# A nanobody against a YdcH family protein

The target is a YdcH family protein from Nitrospirota, possibly a single domain of it. All structures and binding effects here are computed, not measured.

Target: MEREDRVIEMLRQKNWQFRHLEKLHGQLDQSLQEMTRRRVLTPQEEIQKKEFQKKKLAAKDEMTTMIRHFQMGEGADLKSARSNPPLSARGH

Starting nanobody: QVQLVETGGGLVQPGGSLRLSCTASGFTLSDYLVTWYRQAPGKQRELVAVIFKNPSLTNYTDSVRGRFTISRDNTKNMVYLQMNSLKPEDTAVYYCNVPSPDSWGQGTQVTVSS

A model of the two together, with the target as the first chain:
Amino acid sequence: MEREDRVIEMLRQKNWQFRHLEKLHGQLDQSLQEMTRRRVLTPQEEIQKKEFQKKKLAAKDEMTTMIRHFQMGEGADLKSARSNPPLSARGH
Amino acid sequence: QVQLVETGGGLVQPGGSLRLSCTASGFTLSDYLVTWYRQAPGKQRELVAVIFKNPSLTNYTDSVRGRFTISRDNTKNMVYLQMNSLKPEDTAVYYCNVPSPDSWGQGTQVTVSS
């Protein structure tokens, strides 16, 4: 968690694409929250909601890929050999 | 080695259309998110459009929404930006980009002027 948070902050500062994806994800999340607060949506609004959900997930997936790629470039394990790579993210 | 090349820029009158192309060598674009950016003189580079690995998922900056369409043809390893209803404010150098490994082309000039 702390290591991943540091990676995220470094990507925010150094990578324009990451900042854009994070902004997009936040904008879509806000729009979806507003739609959830409404009790009834038109058919067109339901289609838009599904598209926003798909875009939000795609943005999240790409950001996750960028974080993992960055972590692999930083990954050093005290006992690591090539056949024993560092673990997945320690988000706890 | 990854190389991106933008083509299709030019001089066009307001209201006109252009289609930009982004090609890649040494690289399969279908595995990546692809972005078009632009940079006008004296301004910072700004995002124009994004196409995700799923080509039905796209996003645009507000100033071009409804006028520009990003698309891809994975059989040709190409990404396109169709620009309609062009305005003088769209004048810029346009770049395509793949965020990982953060590859950029040299850009293609678009000039909208009467």
């Amino acid at each position: 968690m702390e290591r991943e948070d540091r990676v995220i902050e470094m990507l925010r500062q150094k990578n324009w694409q990451f900042r854009h994806l994070e902004k997009l994800h936040g904008q879509l999340d806000q729009s979806l929250q507003e739609m959830t607060r409404r009790r009834v949506l038109t058919p067109q609004e339901e289609i838009q909601k599904k598209e926003f959900q798909k875009k939000k997930l795609a943005a999240k997936d790409e950001m996750t890929t960028m974080i993992r790629h960055f972590q692999m470039g930083e990954g050093a394990d005290l006992k690591s050999a090539r056949s024993n790579p560092p673990l997945s993210a320690r988000g706890h | 080695q990854v190389q991106l090349v933008e083509t299709g820029g030019g001089l066009v009158q307001p209201g006109g259309s252009l289609r930009l192309s982004c090609t890649a060598s040494g690289f399969t674009l279908s595995d990546y998110l692809v972005t078009w950016y632009r940079q006008a003189p004296g301004k910072q580079r700004e995002l124009v459009a994004v196409i995700f690995k799923n080509p039905s998922l796209t996003n645009y900056t507000d100033s071009v929404r409804g006028r520009f369409t990003i698309s891809r043809d994975n059989t040709k390893n190409m990404v396109y930006l169709q620009m309609n209803s062009l305005k003088p404010e769209d004048t810029a150098v346009y770049y395509c980009n793949v965020p990982s490994p953060d590859s950029w082309g040299q850009g293609t000039q678009v000039t909208v002027s009467s």

Residues are numbered sequentially along each chain, without an antibody numbering scheme. The starting design sits against a helical surface. Its framework residues Y37, R45 and L47 cover the target's W16, Q17 and H20. In CDR1, L33 meets the target's E62, and in CDR3, P99 meets the target's Q17 and M66. CDR2 lies across the target's L21, L24, K54, K55, A58 and A59.

Every replacement is made in the binder, and each design is built from and compared with the best design so far.

## CDR1 and CDR2 against the helices

Would F52→L make a stronger or a weaker candidate for binding?

Prediction: Far weaker. The CDR2 phenylalanine rests against the target's L21, L24, A58 and A59, whereas the leucine design has no reliable placement. This nonpolar patch probably needs the breadth of a ring, which leucine cannot supply.

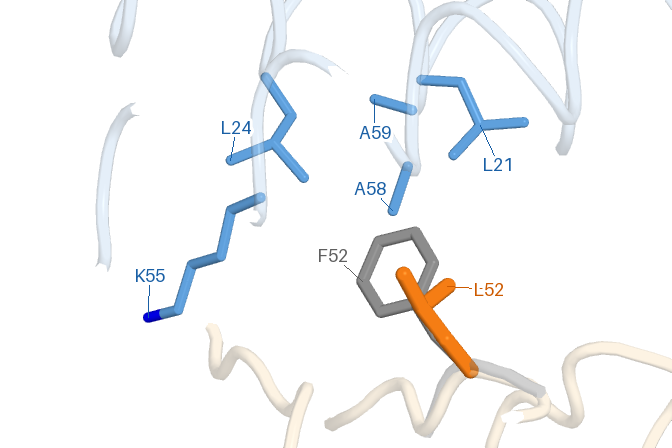
F52→L near the target's L21, L24, K55, A58 and A59, with the old side chain gray, the new one orange and target residues blue. Dashes in these pictures mark polar contacts in a single prediction; the text goes by what most predictions agree on, which may be fewer bonds.

Is the effect of L33→K on affinity positive, negative or null?

Prediction: Strongly negative. The CDR1 leucine lies against the target's E62. Lysine might seem a natural partner for that glutamate, but no convincing complex emerges. The site may suit a compact nonpolar side chain better than a long, charged one.

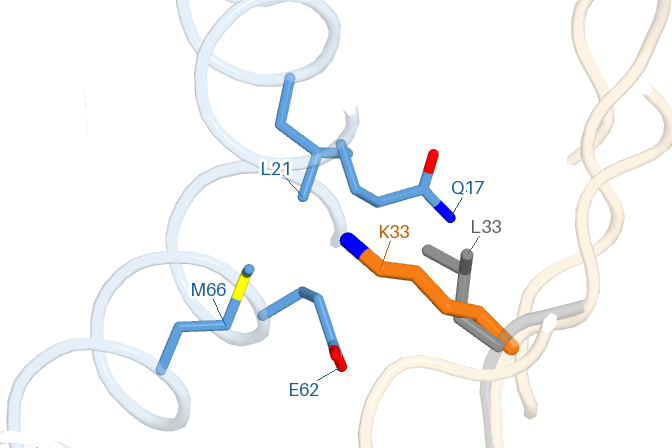
L33→K, laid onto the earlier pose, near the target's Q17, L21, E62 and M66.

After V50→Q, does binding go down?

Prediction: No, it goes up. The CDR2 valine only grazes the target's H20, while glutamine reaches H20, L21 and L24, all lightly. Its extra length may fill spare room without adding charge. Q50 is carried forward.

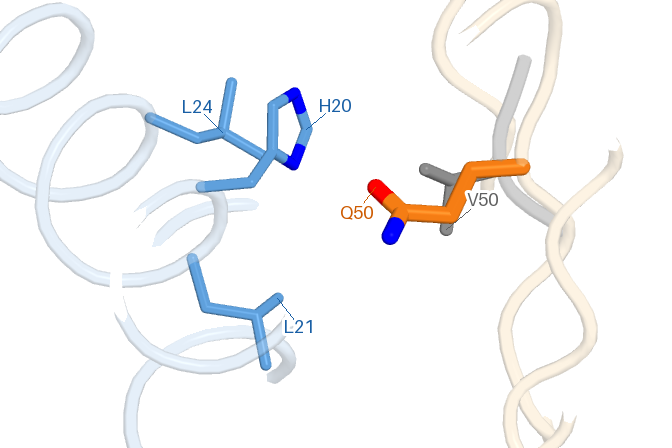
V50→Q beside the target's H20, L21 and L24.

## Around CDR3 and the target's Q17

With P101→A, would the binder hold the target more firmly?

Prediction: No, less firmly. This CDR3 proline just brushes the target's H69, and alanine makes no lasting contact. The pose shifts, the binder's F52 loses its packing with the target's L21, and the binder's D102 loses a hydrogen bond to the target's Q17. Proline restricts the backbone, so its role may be to shape the loop.

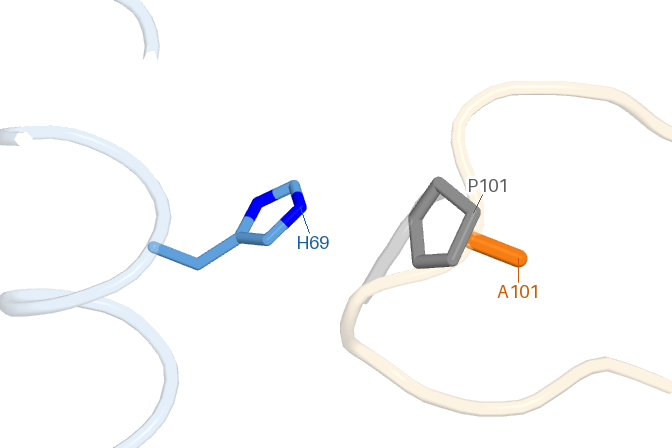
P101→A near the target's H69.

Is T58→Y + N97→H a stronger or weaker binder than the best design so far?

Prediction: Weaker. In CDR2, position 58 keeps its backbone hydrogen bond to the target's K55. In CDR3, histidine still lies against the target's Q17 but lacks asparagine's hydrogen bond to it. The binder's T35 and Y37 gain hydrogen bonds to Q17, its D102 loses one, and its F52 loses packing with the target's L21. Neither replacement can be blamed individually.

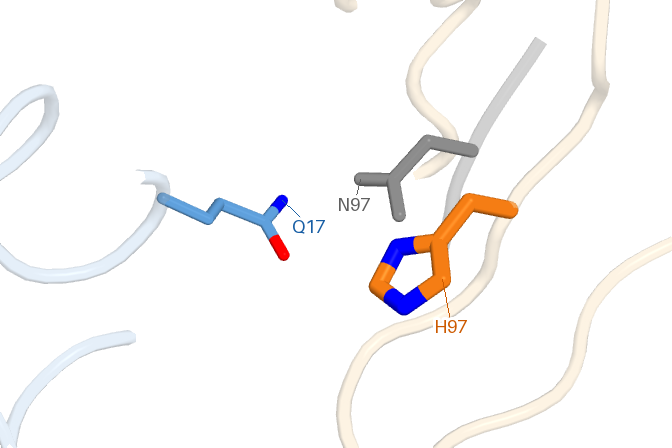
N97→H beside the target's Q17.

Would P99→Q give a stronger or a weaker candidate?

Prediction: Weaker. The CDR3 proline nestles against the target's Q17, E62 and M66. Glutamine only skims these, along with the target's N15, H69 and P86. In the shifted pose, the binder's W104 gains packing with the target's W16, but its N97 and D102 lose their hydrogen bonds to Q17. Scattered light contacts seem a poor substitute for a snug ring.

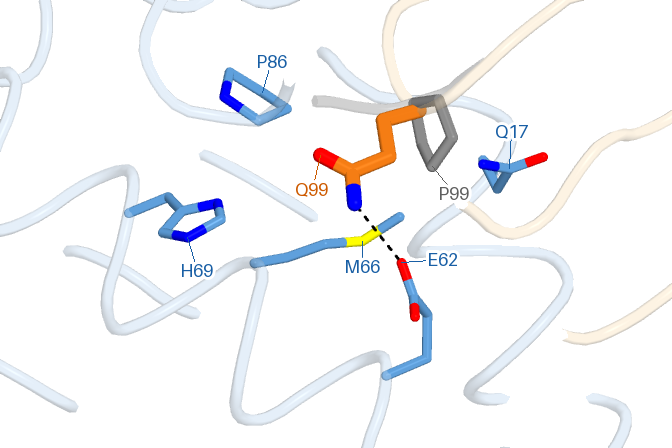
P99→Q, with the old binder laid onto the new pose, near the target's Q17, E62, M66, H69 and P86.

Does P99→D have a positive, negative or null effect on affinity?

Prediction: Strongly negative. Proline's contacts with the target's Q17, E62 and M66 give way to an uncertain placement. Like glutamine, aspartate removes a rigid, nonpolar ring. It also brings negative charge near E62, which could explain the larger loss.

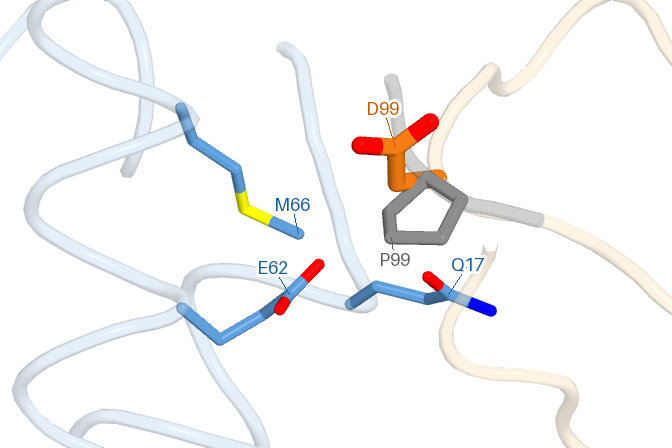
P99→D near the target's Q17, E62 and M66.

## Across the three loops

Does binding fall after F52→P?

Prediction: Yes, sharply. The phenylalanine now contacts the target's L21, L24, K55 and A58, and with proline the binder finds no dependable position. Proline and leucine are both nonpolar, so that property alone appears insufficient without aromatic size and shape.

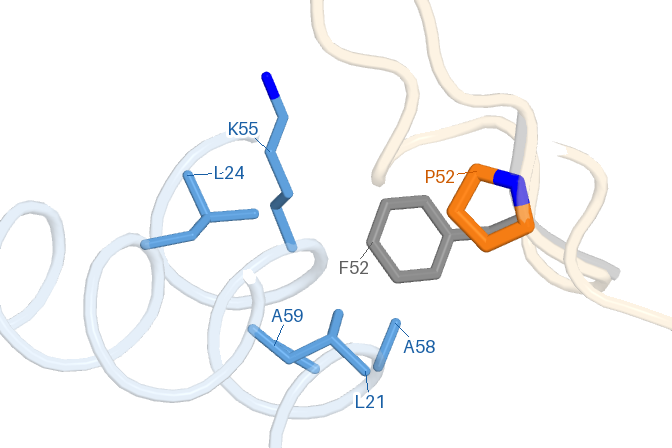
F52→P, laid onto the earlier pose, near the target's L21, L24, K55, A58 and A59.

Would D102→N tighten the binder's hold?

Prediction: No, it holds about as firmly as before. Both side chains at this CDR3 position hydrogen-bond to the target's Q17, and the binder's W104 gains packing with the target's W16. The negative charge seems dispensable. The best design so far keeps D102.

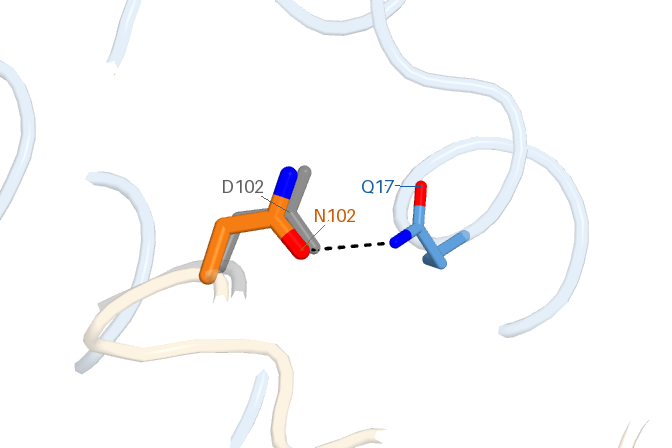
D102→N, with the old binder laid onto the new pose, beside the target's Q17.

Is the P101→S design stronger or weaker than the best design so far?

Prediction: Weaker. Proline's faint contact with the target's H69 is exchanged for an equally faint one with Q17. The pose moves, and the binder's N97 and D102 both lose their hydrogen bonds to Q17. Serine and alanine each free the backbone, supporting the inference that proline holds CDR3 in shape.

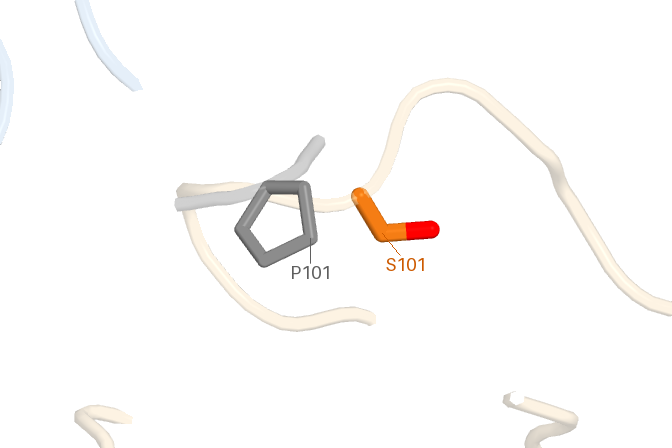
P101→S, with the old binder laid onto the new pose and no target residue close enough to be drawn.

Would Q50→R make a stronger or a weaker candidate?

Prediction: Weaker. Glutamine lightly contacts the target's H20, L21 and L24, whereas arginine presses against L21 and hydrogen-bonds to Q17. These firmer contacts do not explain the loss. Accommodating a bulky, charged group near the leucines may cost more than it returns.

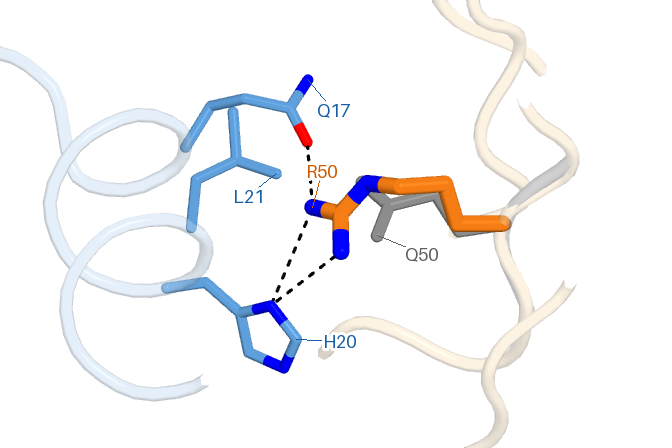
Q50→R among the target's Q17, H20 and L21.

Is the effect of N59→F positive, negative or null for affinity?

Prediction: Strongly negative. The CDR2 asparagine sits against the target's L24. Although phenylalanine is chemically suited to a leucine neighbor, the design has no credible bound arrangement. The ring may simply be too large here.

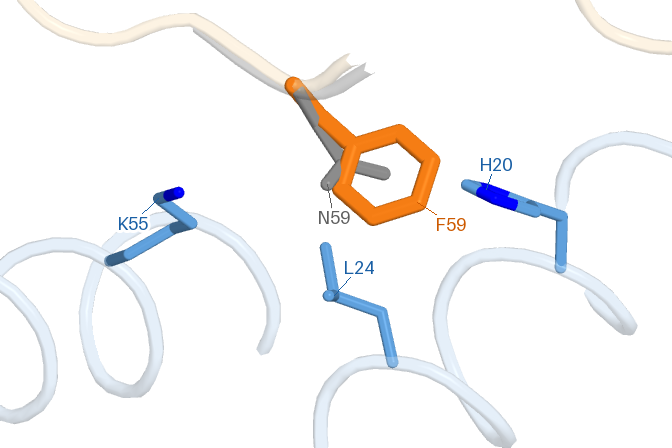
N59→F, laid onto the earlier pose, near the target's H20, L24 and K55.

After L33→I, does binding weaken?

Prediction: Yes, it does. Leucine now spans the target's L21 and E62, while isoleucine keeps only E62. Isoleucine has the same volume but branches closer to the backbone, so shape appears to matter as well as nonpolar character.

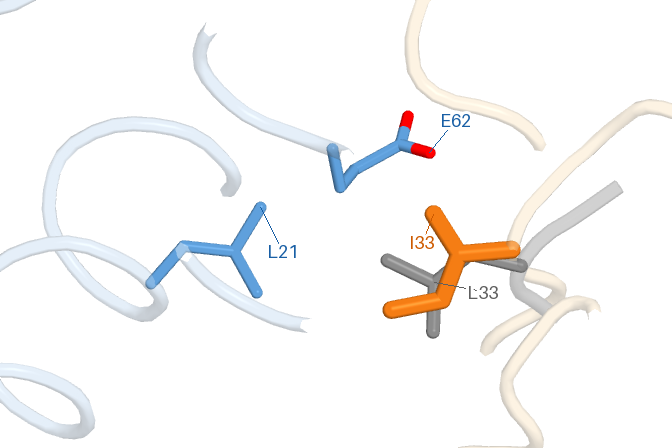
L33→I near the target's L21 and E62.

## From Q17 to K55 and E62 on the target

With N97→V, would the binder grip more firmly?

Prediction: Yes, more firmly. Asparagine lies against the target's Q17 and hydrogen-bonds to it, while valine hardly reaches it. The pose shifts, the binder's D102 also loses its bond to Q17, and its framework L47 gains packing with the target's W16. That nonpolar contact may outweigh the polar ones, which suggests that lost Q17 bonds alone do not explain the earlier setbacks. V97 is carried forward.

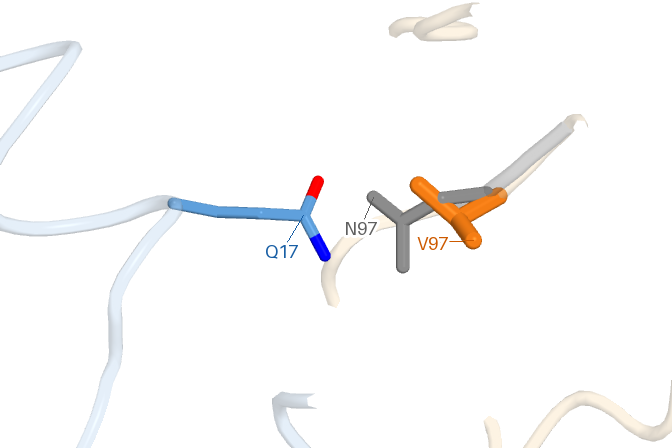
N97→V, with the old binder laid onto the new pose, beside the target's Q17.

Is L57→I + S100→N a stronger or weaker binder than the best design so far?

Prediction: Stronger. In CDR2, isoleucine keeps leucine's contacts with the target's K54 and K55 and adds A58. In CDR3, serine has no lasting partner, while asparagine grazes the target's H69. The pose shifts, and the binder's F52 loses packing with K55. A closer nonpolar fit at position 57 is plausible, but the two contributions cannot be separated. Both replacements are carried forward.

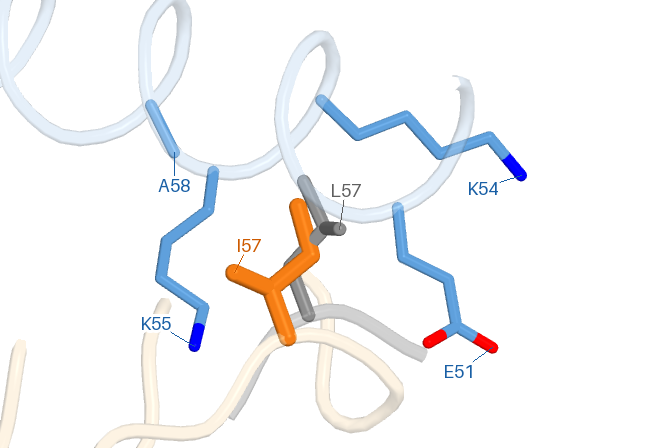
L57→I near the target's E51, K54, K55 and A58.

Would L33→F give a stronger or a weaker candidate?

Prediction: Weaker. Phenylalanine contacts the target's L21 and E62 just as leucine does. The pose shifts, and the binder's F52 gains packing with the target's A59. The contacts do not account for the decline, though the larger ring may push the binder out of its preferred position.

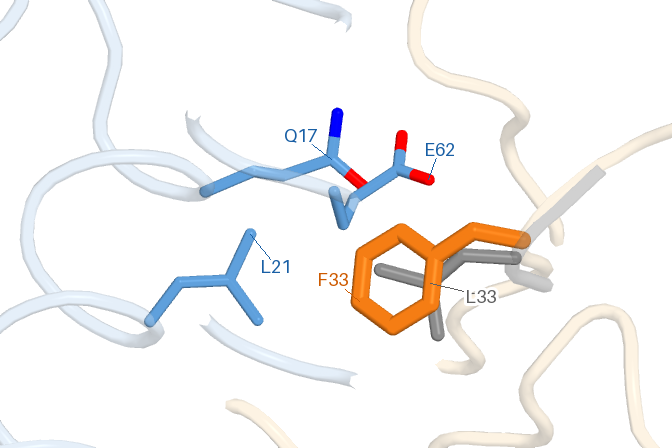
L33→F near the target's Q17, L21 and E62.

## The assembled interface

The best design overall carries V50→Q + L57→I + N97→V + S100→N. It is predicted to bind far better than the starting design, with moderate confidence in the modelled interface.

Final nanobody: QVQLVETGGGLVQPGGSLRLSCTASGFTLSDYLVTWYRQAPGKQRELVAQIFKNPSITNYTDSVRGRFTISRDNTKNMVYLQMNSLKPEDTAVYYCVVPNPDSWGQGTQVTVSS

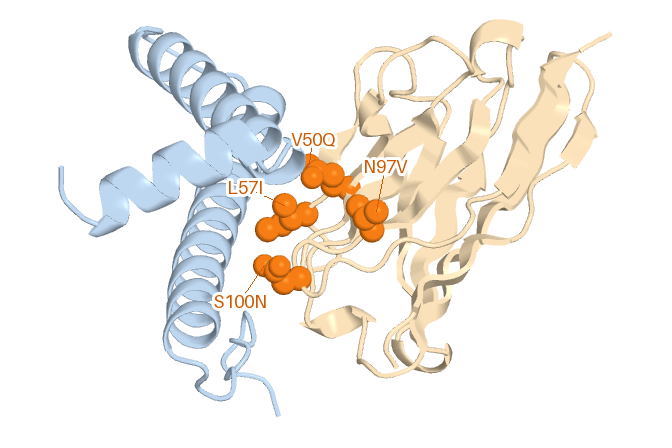
The final complex, with the target pale blue, the binder pale orange and side chains that differ from the start as orange spheres.

## What this target wants

The predictions favor closely fitted, largely nonpolar packing. The binder's F52 supplies an aromatic ring against the target's L21 and A58, and its L33 spans the target's L21 and E62 better than any alternative tried. Proline is preferred at binder position 99, against the target's M66, and at 101, probably for loop shape. Binder position 50 favors neutral glutamine, 97 favors valine over asparagine, and 59 favors asparagine over a bulky ring, while 102 accepted aspartate or asparagine when tested.

Around these, the binder's Y37, R45 and L47 cover the target's W16, with L47 also meeting H20. The binder's I57, favored together with N100, lies along the target's K54, K55 and A58. The backbone of the binder's T58 hydrogen-bonds to the target's K55, and the binder's K53 forms a salt bridge with the target's E62.

The predictions argue against shrinking binder position 52, replacing either CDR3 proline, enlarging 33 or 59, and placing lysine at 33, arginine at 50 or aspartate at 99. They also give little reason to preserve hydrogen bonds to the target's Q17 at the expense of overall fit.